# Fitting a nanobody to CheD

A histidine stands on a helix of the target, a probable chemoreceptor glutamine deamidase CheD from Pseudomonadaceae, amid hydrophobic and charged neighbours. The trials below mutate a nanobody modelled against this site. All structures and binding outcomes come from computation, not measurement.

Target sequence: MKGETAGAIAATRYFDPDFQLPAVKVLPGEFYATAEDQVLVAVLGSCIAVCLFDAQRGIGGMNHFLLPDPGPGSGMASAATHHGVRIMEQLSEDLLRLGARRHQLEAKVFGAGNLPHELLRHDTTLRTVEFIHSYLDTEGITLLAEDVMGAEARKVYVFPSSGKVLVKKFKSLHNDTILQRELEYMLYLKRGEALGPYDLFEE

Starting nanobody: QVQLVETGGGLVQPGGSLRLSCTASGFIFSKAAMTWYRQAPGKQRELVAVIFRKSKYINYTDSVRGRFTISRDNTKNMVYLQMNSLKPEDTAVYYCNVVSNPSWGQGTQVTVSS

The two are predicted to dock like this:
Amino acid sequence: MKGETAGAIAATRYFDPDFQLPAVKVLPGEFYATAEDQVLVAVLGSCIAVCLFDAQRGIGGMNHFLLPDPGPGSGMASAATHHGVRIMEQLSEDLLRLGARRHQLEAKVFGAGNLPHELLRHDTTLRTVEFIHSYLDTEGITLLAEDVMGAEARKVYVFPSSGKVLVKKFKSLHNDTILQRELEYMLYLKRGEALGPYDLFEE
Amino acid sequence: QVQLVETGGGLVQPGGSLRLSCTASGFIFSKAAMTWYRQAPGKQRELVAVIFRKSKYINYTDSVRGRFTISRDNTKNMVYLQMNSLKPEDTAVYYCNVVSNPSWGQGTQVTVSS
Repeated sequence: MKGETAGAIAATRYFDPDFQLPAVKVLPGEFYATAEDQVLVAVLGSCIAVCLFDAQRGIGGMNHFLLPDPGPGSGMASAATHHGVRIMEQLSEDLLRLGARRHQLEAKVFGAGNLPHELLRHDTTLRTVEFIHSYLDTEGITLLAEDVMGAEARKVYVFPSSGKVLVKKFKSLHNDTILQRELEYMLYLKRGEALGPYDLFEE
Repeated sequence: QVQLVETGGGLVQPGGSLRLSCTASGFIFSKAAMTWYRQAPGKQRELVAVIFRKSKYINYTDSVRGRFTISRDNTKNMVYLQMNSLKPEDTAVYYCNVVSNPSWGQGTQVTVSS
């Protein structure tokens, strides 16, 4: 039985000498929330990062994800939506645990580059951005800034205590590492789809 | 049951303008992201523009940014593509669609030729 495999807490830490701060690298499928003075870093090809902040309290975080494909069968479109909701809830629940207030959360969204990729369905990034906009609207979370789509990869530096985000764009034509990391994440998502909800109970 | 009807294509000289229209039905239009794609002869269909459920969330492929404008009218269930400063490489059949719909309308031909 496949459980609800949502995002994992980011674990890669280092000291960033340019900002003189502890840093956390948030890889595809990960998230991180903090009230400490640190920087969160992600490199985004076709994946998307949603950053959430309670700026009044200096608490923030980000995730790094794509929606899985809907899969075959009736109701499978709602499974991808439920996966997206779980990813967003994981981030927001950790922010609330740190003391953030739900009605104070505000968002900034980055990524969804149109990078060539054999395993990426042509509409995956569009479906993910559409989901995020719908989720933010439904939850009453204000979208303060957005830099999505386009043909470039992005490196984002998120400063949770201030809500500041710095974005560096670069050509993706010669950066196979970004594509490989995202490929591994997409394969992980596809394995979850192949198991199905019934393959353990009614054989 | 999604139905999409594209109109407004035609023959135009380089530097000219056209406005494409798309009438959509079979889904809740005001809640959906709408797209324009194009397909040139011998090439794959490519995304041109997207307008999300709120009109201020708009993105374009780089080759048309600054020249094309997507817009929507939720009261008429219509999406538009205003194409200015047209170039021969814009020649294609243009299709609108709702995100995640696998079916396509007939499209509308745009030909930019001197």

Numbering runs sequentially along each chain, not by an antibody scheme. Mutations are always in the binder, and residues numbered above 114 always belong to the target. Each trial is compared with the reference, the best design so far.

## Trial 1

In CDR3, S100 grazes target D123 and R127, while P102 makes no lasting contact. What does S100G/P102D do?

Result: The variant ranks higher and becomes the reference. The G100 backbone hydrogen-bonds to D123, and D102 forms a salt bridge with R121. Binder L47 and V50 also reach M149. Added flexibility and complementary charge may both help.

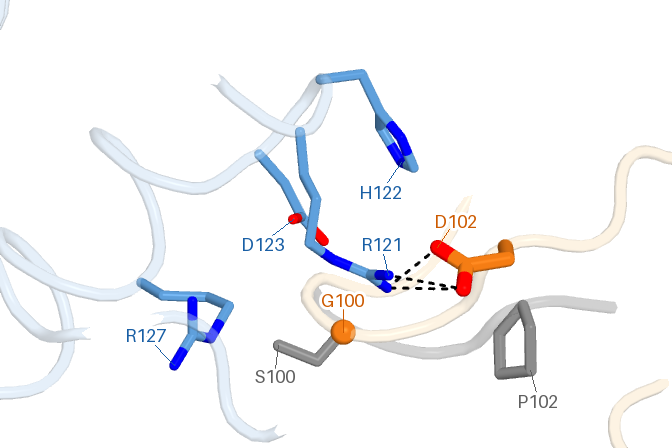
S100G/P102D near target R121, D123 and R127, with old side chains gray, new ones orange and target residues blue. The close-ups each come from a single predicted structure, whose polar contacts are dashed; a bond that most other predictions lack is treated as absent in the text.

## Trial 2

Y57 in CDR2 rests against target H133 and L143, and V99 in CDR3 against D123, L126 and R127. How does Y57S/V99I fare?

Result: Predicted binding is stronger, and both mutations are kept. S57 hydrogen-bonds to E146, while I99 lies against L126 and R127. The new polar contact or the larger hydrophobic side chain could be responsible.

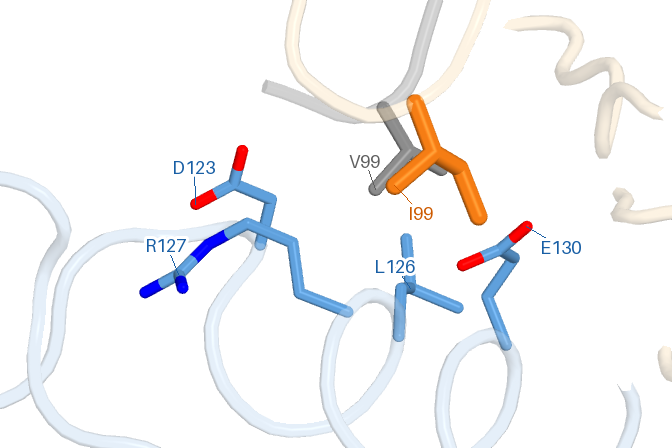
V99I beside target D123, L126, R127 and E130.

## Trial 3

T35 in CDR1 brushes target L126. In CDR2, F52 covers V129, E130 and H133, and K54 pairs with D137. What follows from T35P/F52I/K54R?

Result: The design ranks far lower, with no reliable placement on the target. Isoleucine lacks the flat ring, and proline may distort the backbone, but their effects cannot be separated.

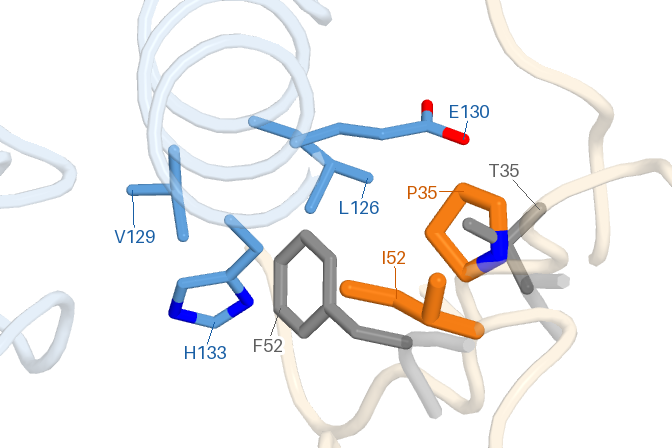
F52I and T35P near target L126, V129, E130 and H133.

## Trial 4

F52 lies over the target helix, and N59 in CDR2 touches M149. What happens with F52N/N59D?

Result: This is expected to be a much weaker binder, and its position is uncertain. Both mutations put more polar groups against hydrophobic surface, a plausible cost.

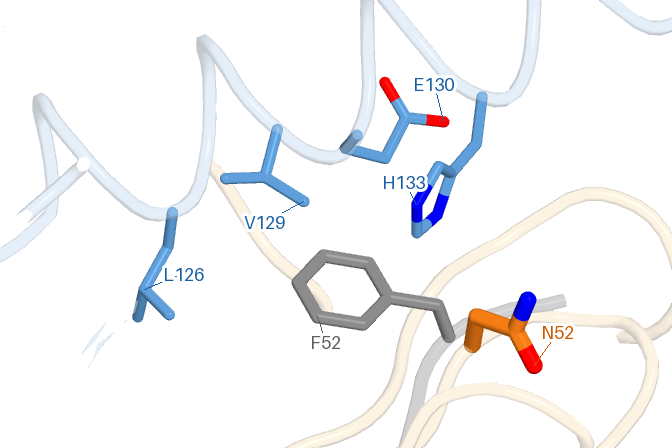
F52N, superimposed on the earlier pose, near target V129, E130 and H133.

## Trial 5

T35 skims target L126, F52 contacts V129, E130 and H133, and I99 meets L126 and R127. How does T35W/F52H/I99M compare?

Result: Predicted binding is far weaker, with no dependable pose. Histidine keeps a ring but is smaller and more polar, while tryptophan may crowd the space near L126.

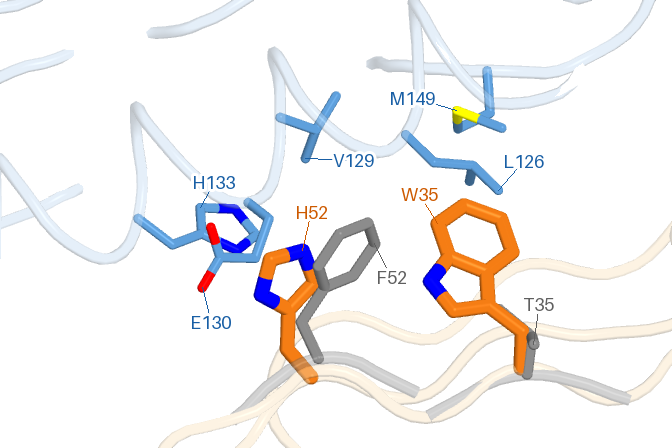
F52H and T35W, overlaid on the earlier pose, near target L126, V129, E130 and H133.

## Trial 6

A33 in CDR1 touches target E130. R53 in CDR2 forms a salt bridge with that glutamate and leans on S134. What is the effect of A33S/R53A?

Result: The pair is predicted to be advantageous and is carried forward. S33 hydrogen-bonds to E130, while A53 makes no steady contact. Binder Y37 gains a hydrogen bond to the H122 backbone, and S55 to H133. A small hydroxyl seems a sufficient partner for E130.

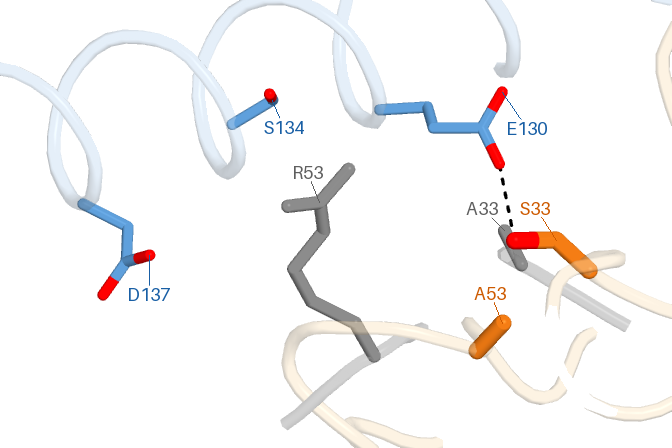
R53A and A33S near target E130, S134 and D137.

## Trial 7

F52 sits on the target helix, K56 in CDR2 has no lasting contact, and D102 pairs with R121. What comes of F52W/K56G/D102N?

Result: The variant ranks lower. W52 additionally reaches L126, G56 stays clear of the target, and N102 holds R121 by a hydrogen bond alone. Binder V50 loses L126, and S55 loses H133. The missing charge pair or a looser CDR2 may explain the drop.

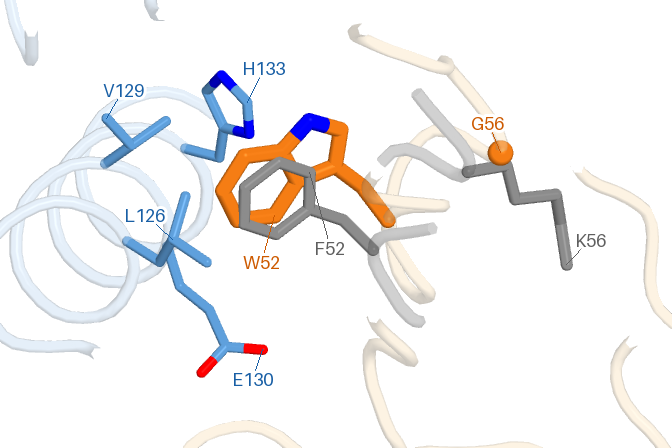
F52W and K56G near target L126, V129, E130 and H133.

## Trial 8

S33 hydrogen-bonds to target E130, and K54 forms a salt bridge with D137. How does S33R/K54R perform?

Result: The change is expected to reduce affinity sharply, and no trustworthy pose emerges. Although the charges complement the helix, arginine may be too long for position 33. K54R could also contribute.

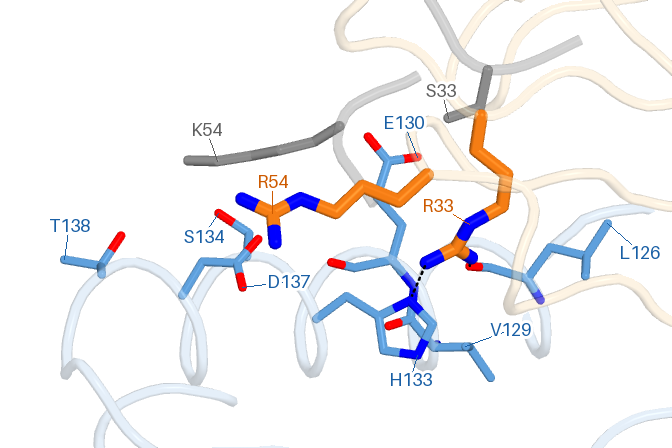
S33R and K54R near target E130, H133 and D137.

## Trial 9

S33 bonds to target E130, and N101 in CDR3 makes a backbone hydrogen bond with H122. What does S33Q/N101L bring?

Result: The pair is predicted to be very damaging, leaving the binder's placement unclear. Glutamine may overfill serine's space, or leucine may reshape CDR3.

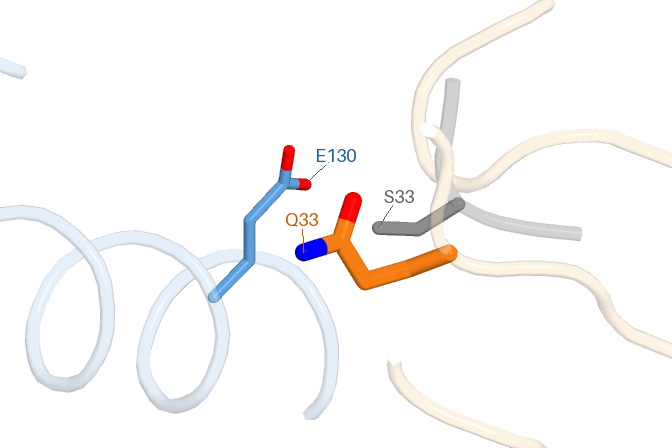
S33Q beside target E130.

## Trial 10

S33 and F52 both meet target E130, and the G100 backbone again bonds to D123. Where does S33N/F52D/G100Y rank?

Result: It ranks far lower, without a convincing pose. Aspartate would replace a ring with negative charge beside E130, and tyrosine would add bulk to the loop. Any of the three mutations might be responsible.

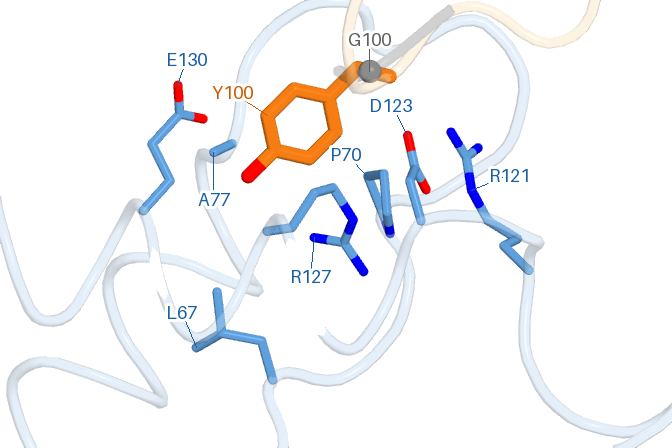
G100Y, superimposed on the earlier pose, near target R121, D123 and R127.

## Trial 11

In CDR2, S55 hydrogen-bonds to target H133, while S57 now only grazes H133 and E146. What changes with S55Y/S57T?

Result: The pair is predicted to be tolerated, ranking about level, and the reference stays. Y55 spreads over H133, D137 and L143 and bonds to the D137 backbone, while T57 remains peripheral. The wider contact brings no evident gain.

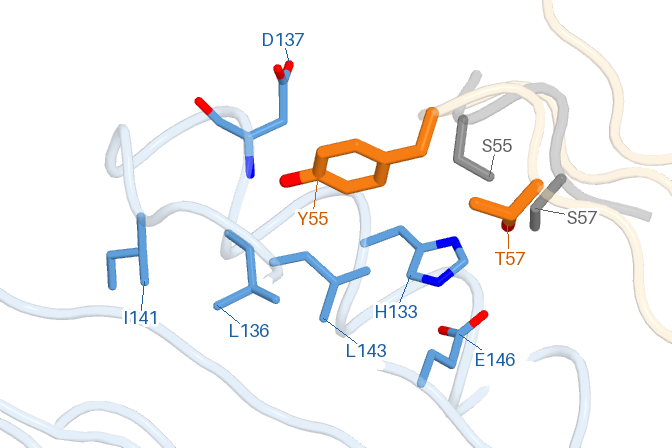
S55Y/S57T near target H133, D137, L143 and E146.

## Trial 12

S33 partners target E130, and D102 partners R121. What is the outcome of S33R/D102Q?

Result: Predicted binding is much weaker, and the pose is unresolved. Glutamine cannot keep the salt bridge. Every enlargement of S33 has also accompanied a steep fall, suggesting limited room, though none is tested alone.

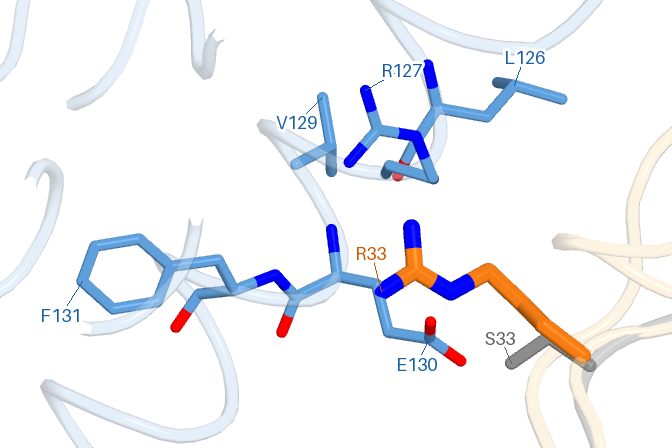
S33R, overlaid on the earlier pose, near target L126, R127 and E130.

## Trial 13

F52 covers target V129, E130 and H133, K54 pairs with D137, and S55 bonds to H133. How does F52W/K54V/S55T do?

Result: This is expected to be a stronger binder and becomes the reference. W52 extends to L126, which binder V50 releases. V54 nestles against H133 and D137, and T55 against H133. Close packing apparently offsets the lost salt bridge and hydrogen bond. W52 makes the same contacts as in trial 7, suggesting that its companion mutations caused that decline.

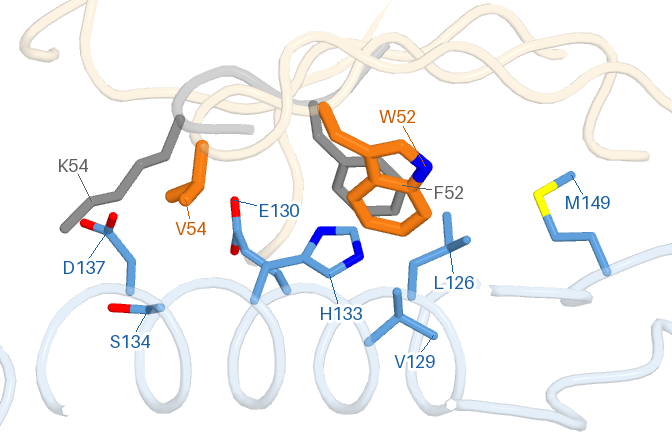
F52W and K54V near target L126, V129, H133 and D137.

## Trial 14

T55 rests on target H133, and K56 has no steady partner. What does T55P/K56G do?

Result: The design ranks lower. P55 still touches H133, while binder V54 trades its packing there for a backbone hydrogen bond. Altered loop shape is a possible cause. K56G appears in both this decline and trial 7, but never alone.

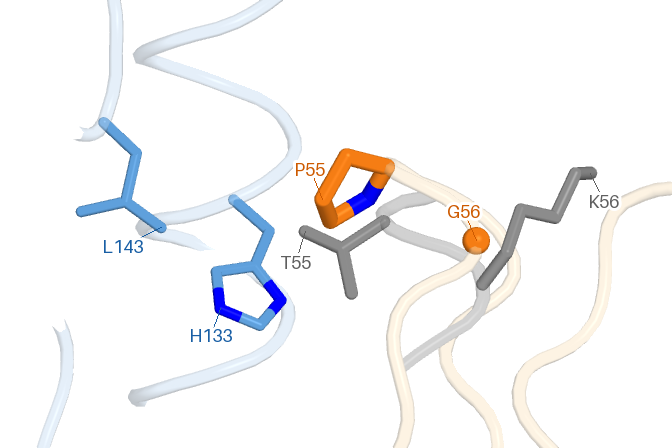
T55P/K56G near target H133 and L143.

## Trial 15

V54 lies against target H133 and D137, and T55 against H133. How does V54T/T55H compare?

Result: The mutations are expected to reduce affinity greatly. H55 touches H133 and bonds to its backbone, but T54 only skims the helix. Lost packing at 54 may matter more than bulk at 55, where tyrosine was tolerated.

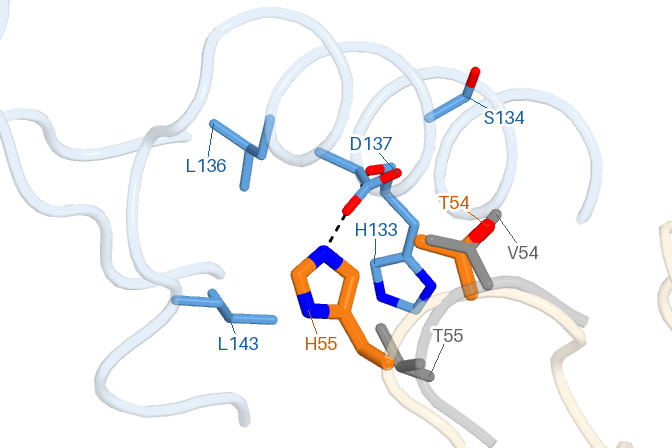
V54T/T55H near target H133, S134 and D137.

## Trial 16

T55 contacts target H133, and N59 contacts M149. What follows from T55L/N59Q?

Result: The variant ranks far lower. L55 and Q59 keep the same partners, so the contacts leave the drop unexplained.

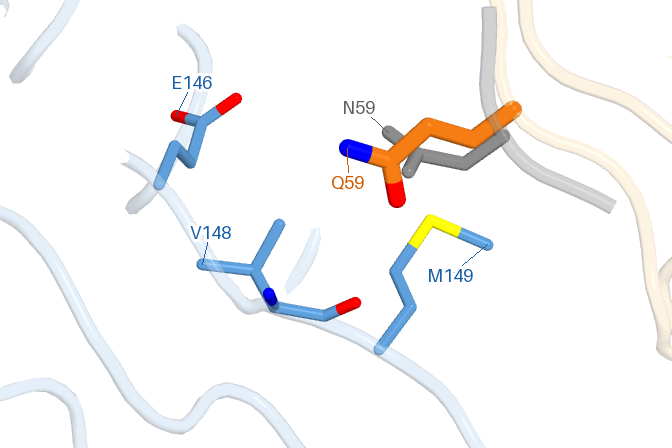
N59Q near target E146, V148 and M149.

## Trial 17

I99 lies against target L126, R127 and E130, while D102 pairs with R121 and sits near D123. What happens with I99D/D102R?

Result: Predicted binding is far weaker. D99 puts negative charge beside E130. R102 forms salt bridges with target D69 and D123 but approaches the positive R121 and R127. Binder L47 and V50 lose M149. Repulsion and lost hydrophobic packing probably outweigh the new pairings.

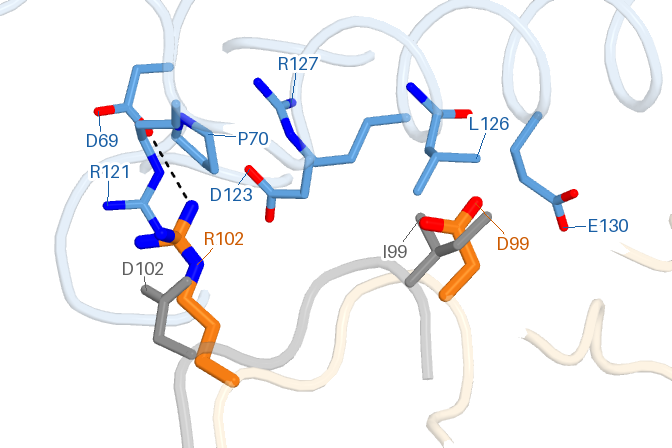
I99D/D102R near target D69, R121, D123, R127 and E130.

## The overall best design

The design from trial 13 ranks far higher than the start, with a confidently predicted interface. It carries A33S/F52W/R53A/K54V/S55T/Y57S/V99I/S100G/P102D.

Final sequence: QVQLVETGGGLVQPGGSLRLSCTASGFIFSKASMTWYRQAPGKQRELVAVIWAVTKSINYTDSVRGRFTISRDNTKNMVYLQMNSLKPEDTAVYYCNVIGNDSWGQGTQVTVSS

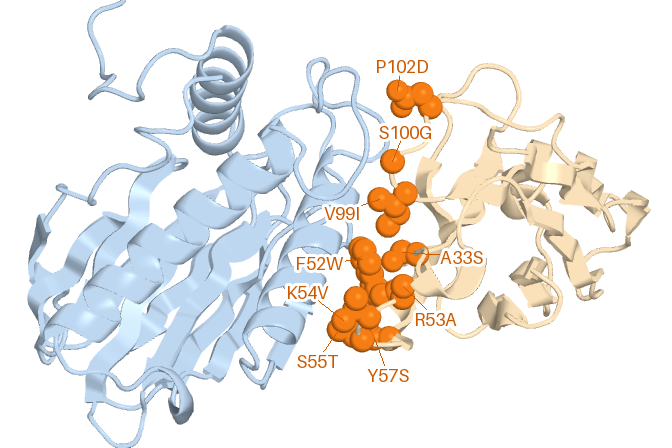
The final complex, with the target pale blue, the binder pale orange and side chains differing from the start as orange spheres.

## What does this target want from a binder?

Because mutations came in groups, these preferences are inferences. Along the target helix, the predictions favor a large aromatic at binder position 52, covering V129, E130 and H133, and a hydrophobic residue at 99 against L126. They also favor a small residue at 33, ideally serine facing E130, with valine at 54 and threonine at 55 beside H133.

At the target's R121–D123 loop, the favored arrangement is glycine at 100 and asparagine at 101 making backbone hydrogen bonds, with aspartate at 102 facing R121. Framework Y37 and W104 rest against H122, while binder L47, V50 and N59 cover M149.

The predictions argue against enlarging S33, putting smaller or polar residues at 52, placing acid at 99 and removing the negative charge at 102. Variants altering T35, K56 or N59 also rank lower. Salt bridges to E130 and D137 appear dispensable, and extra contacts alone do not ensure stronger predicted binding.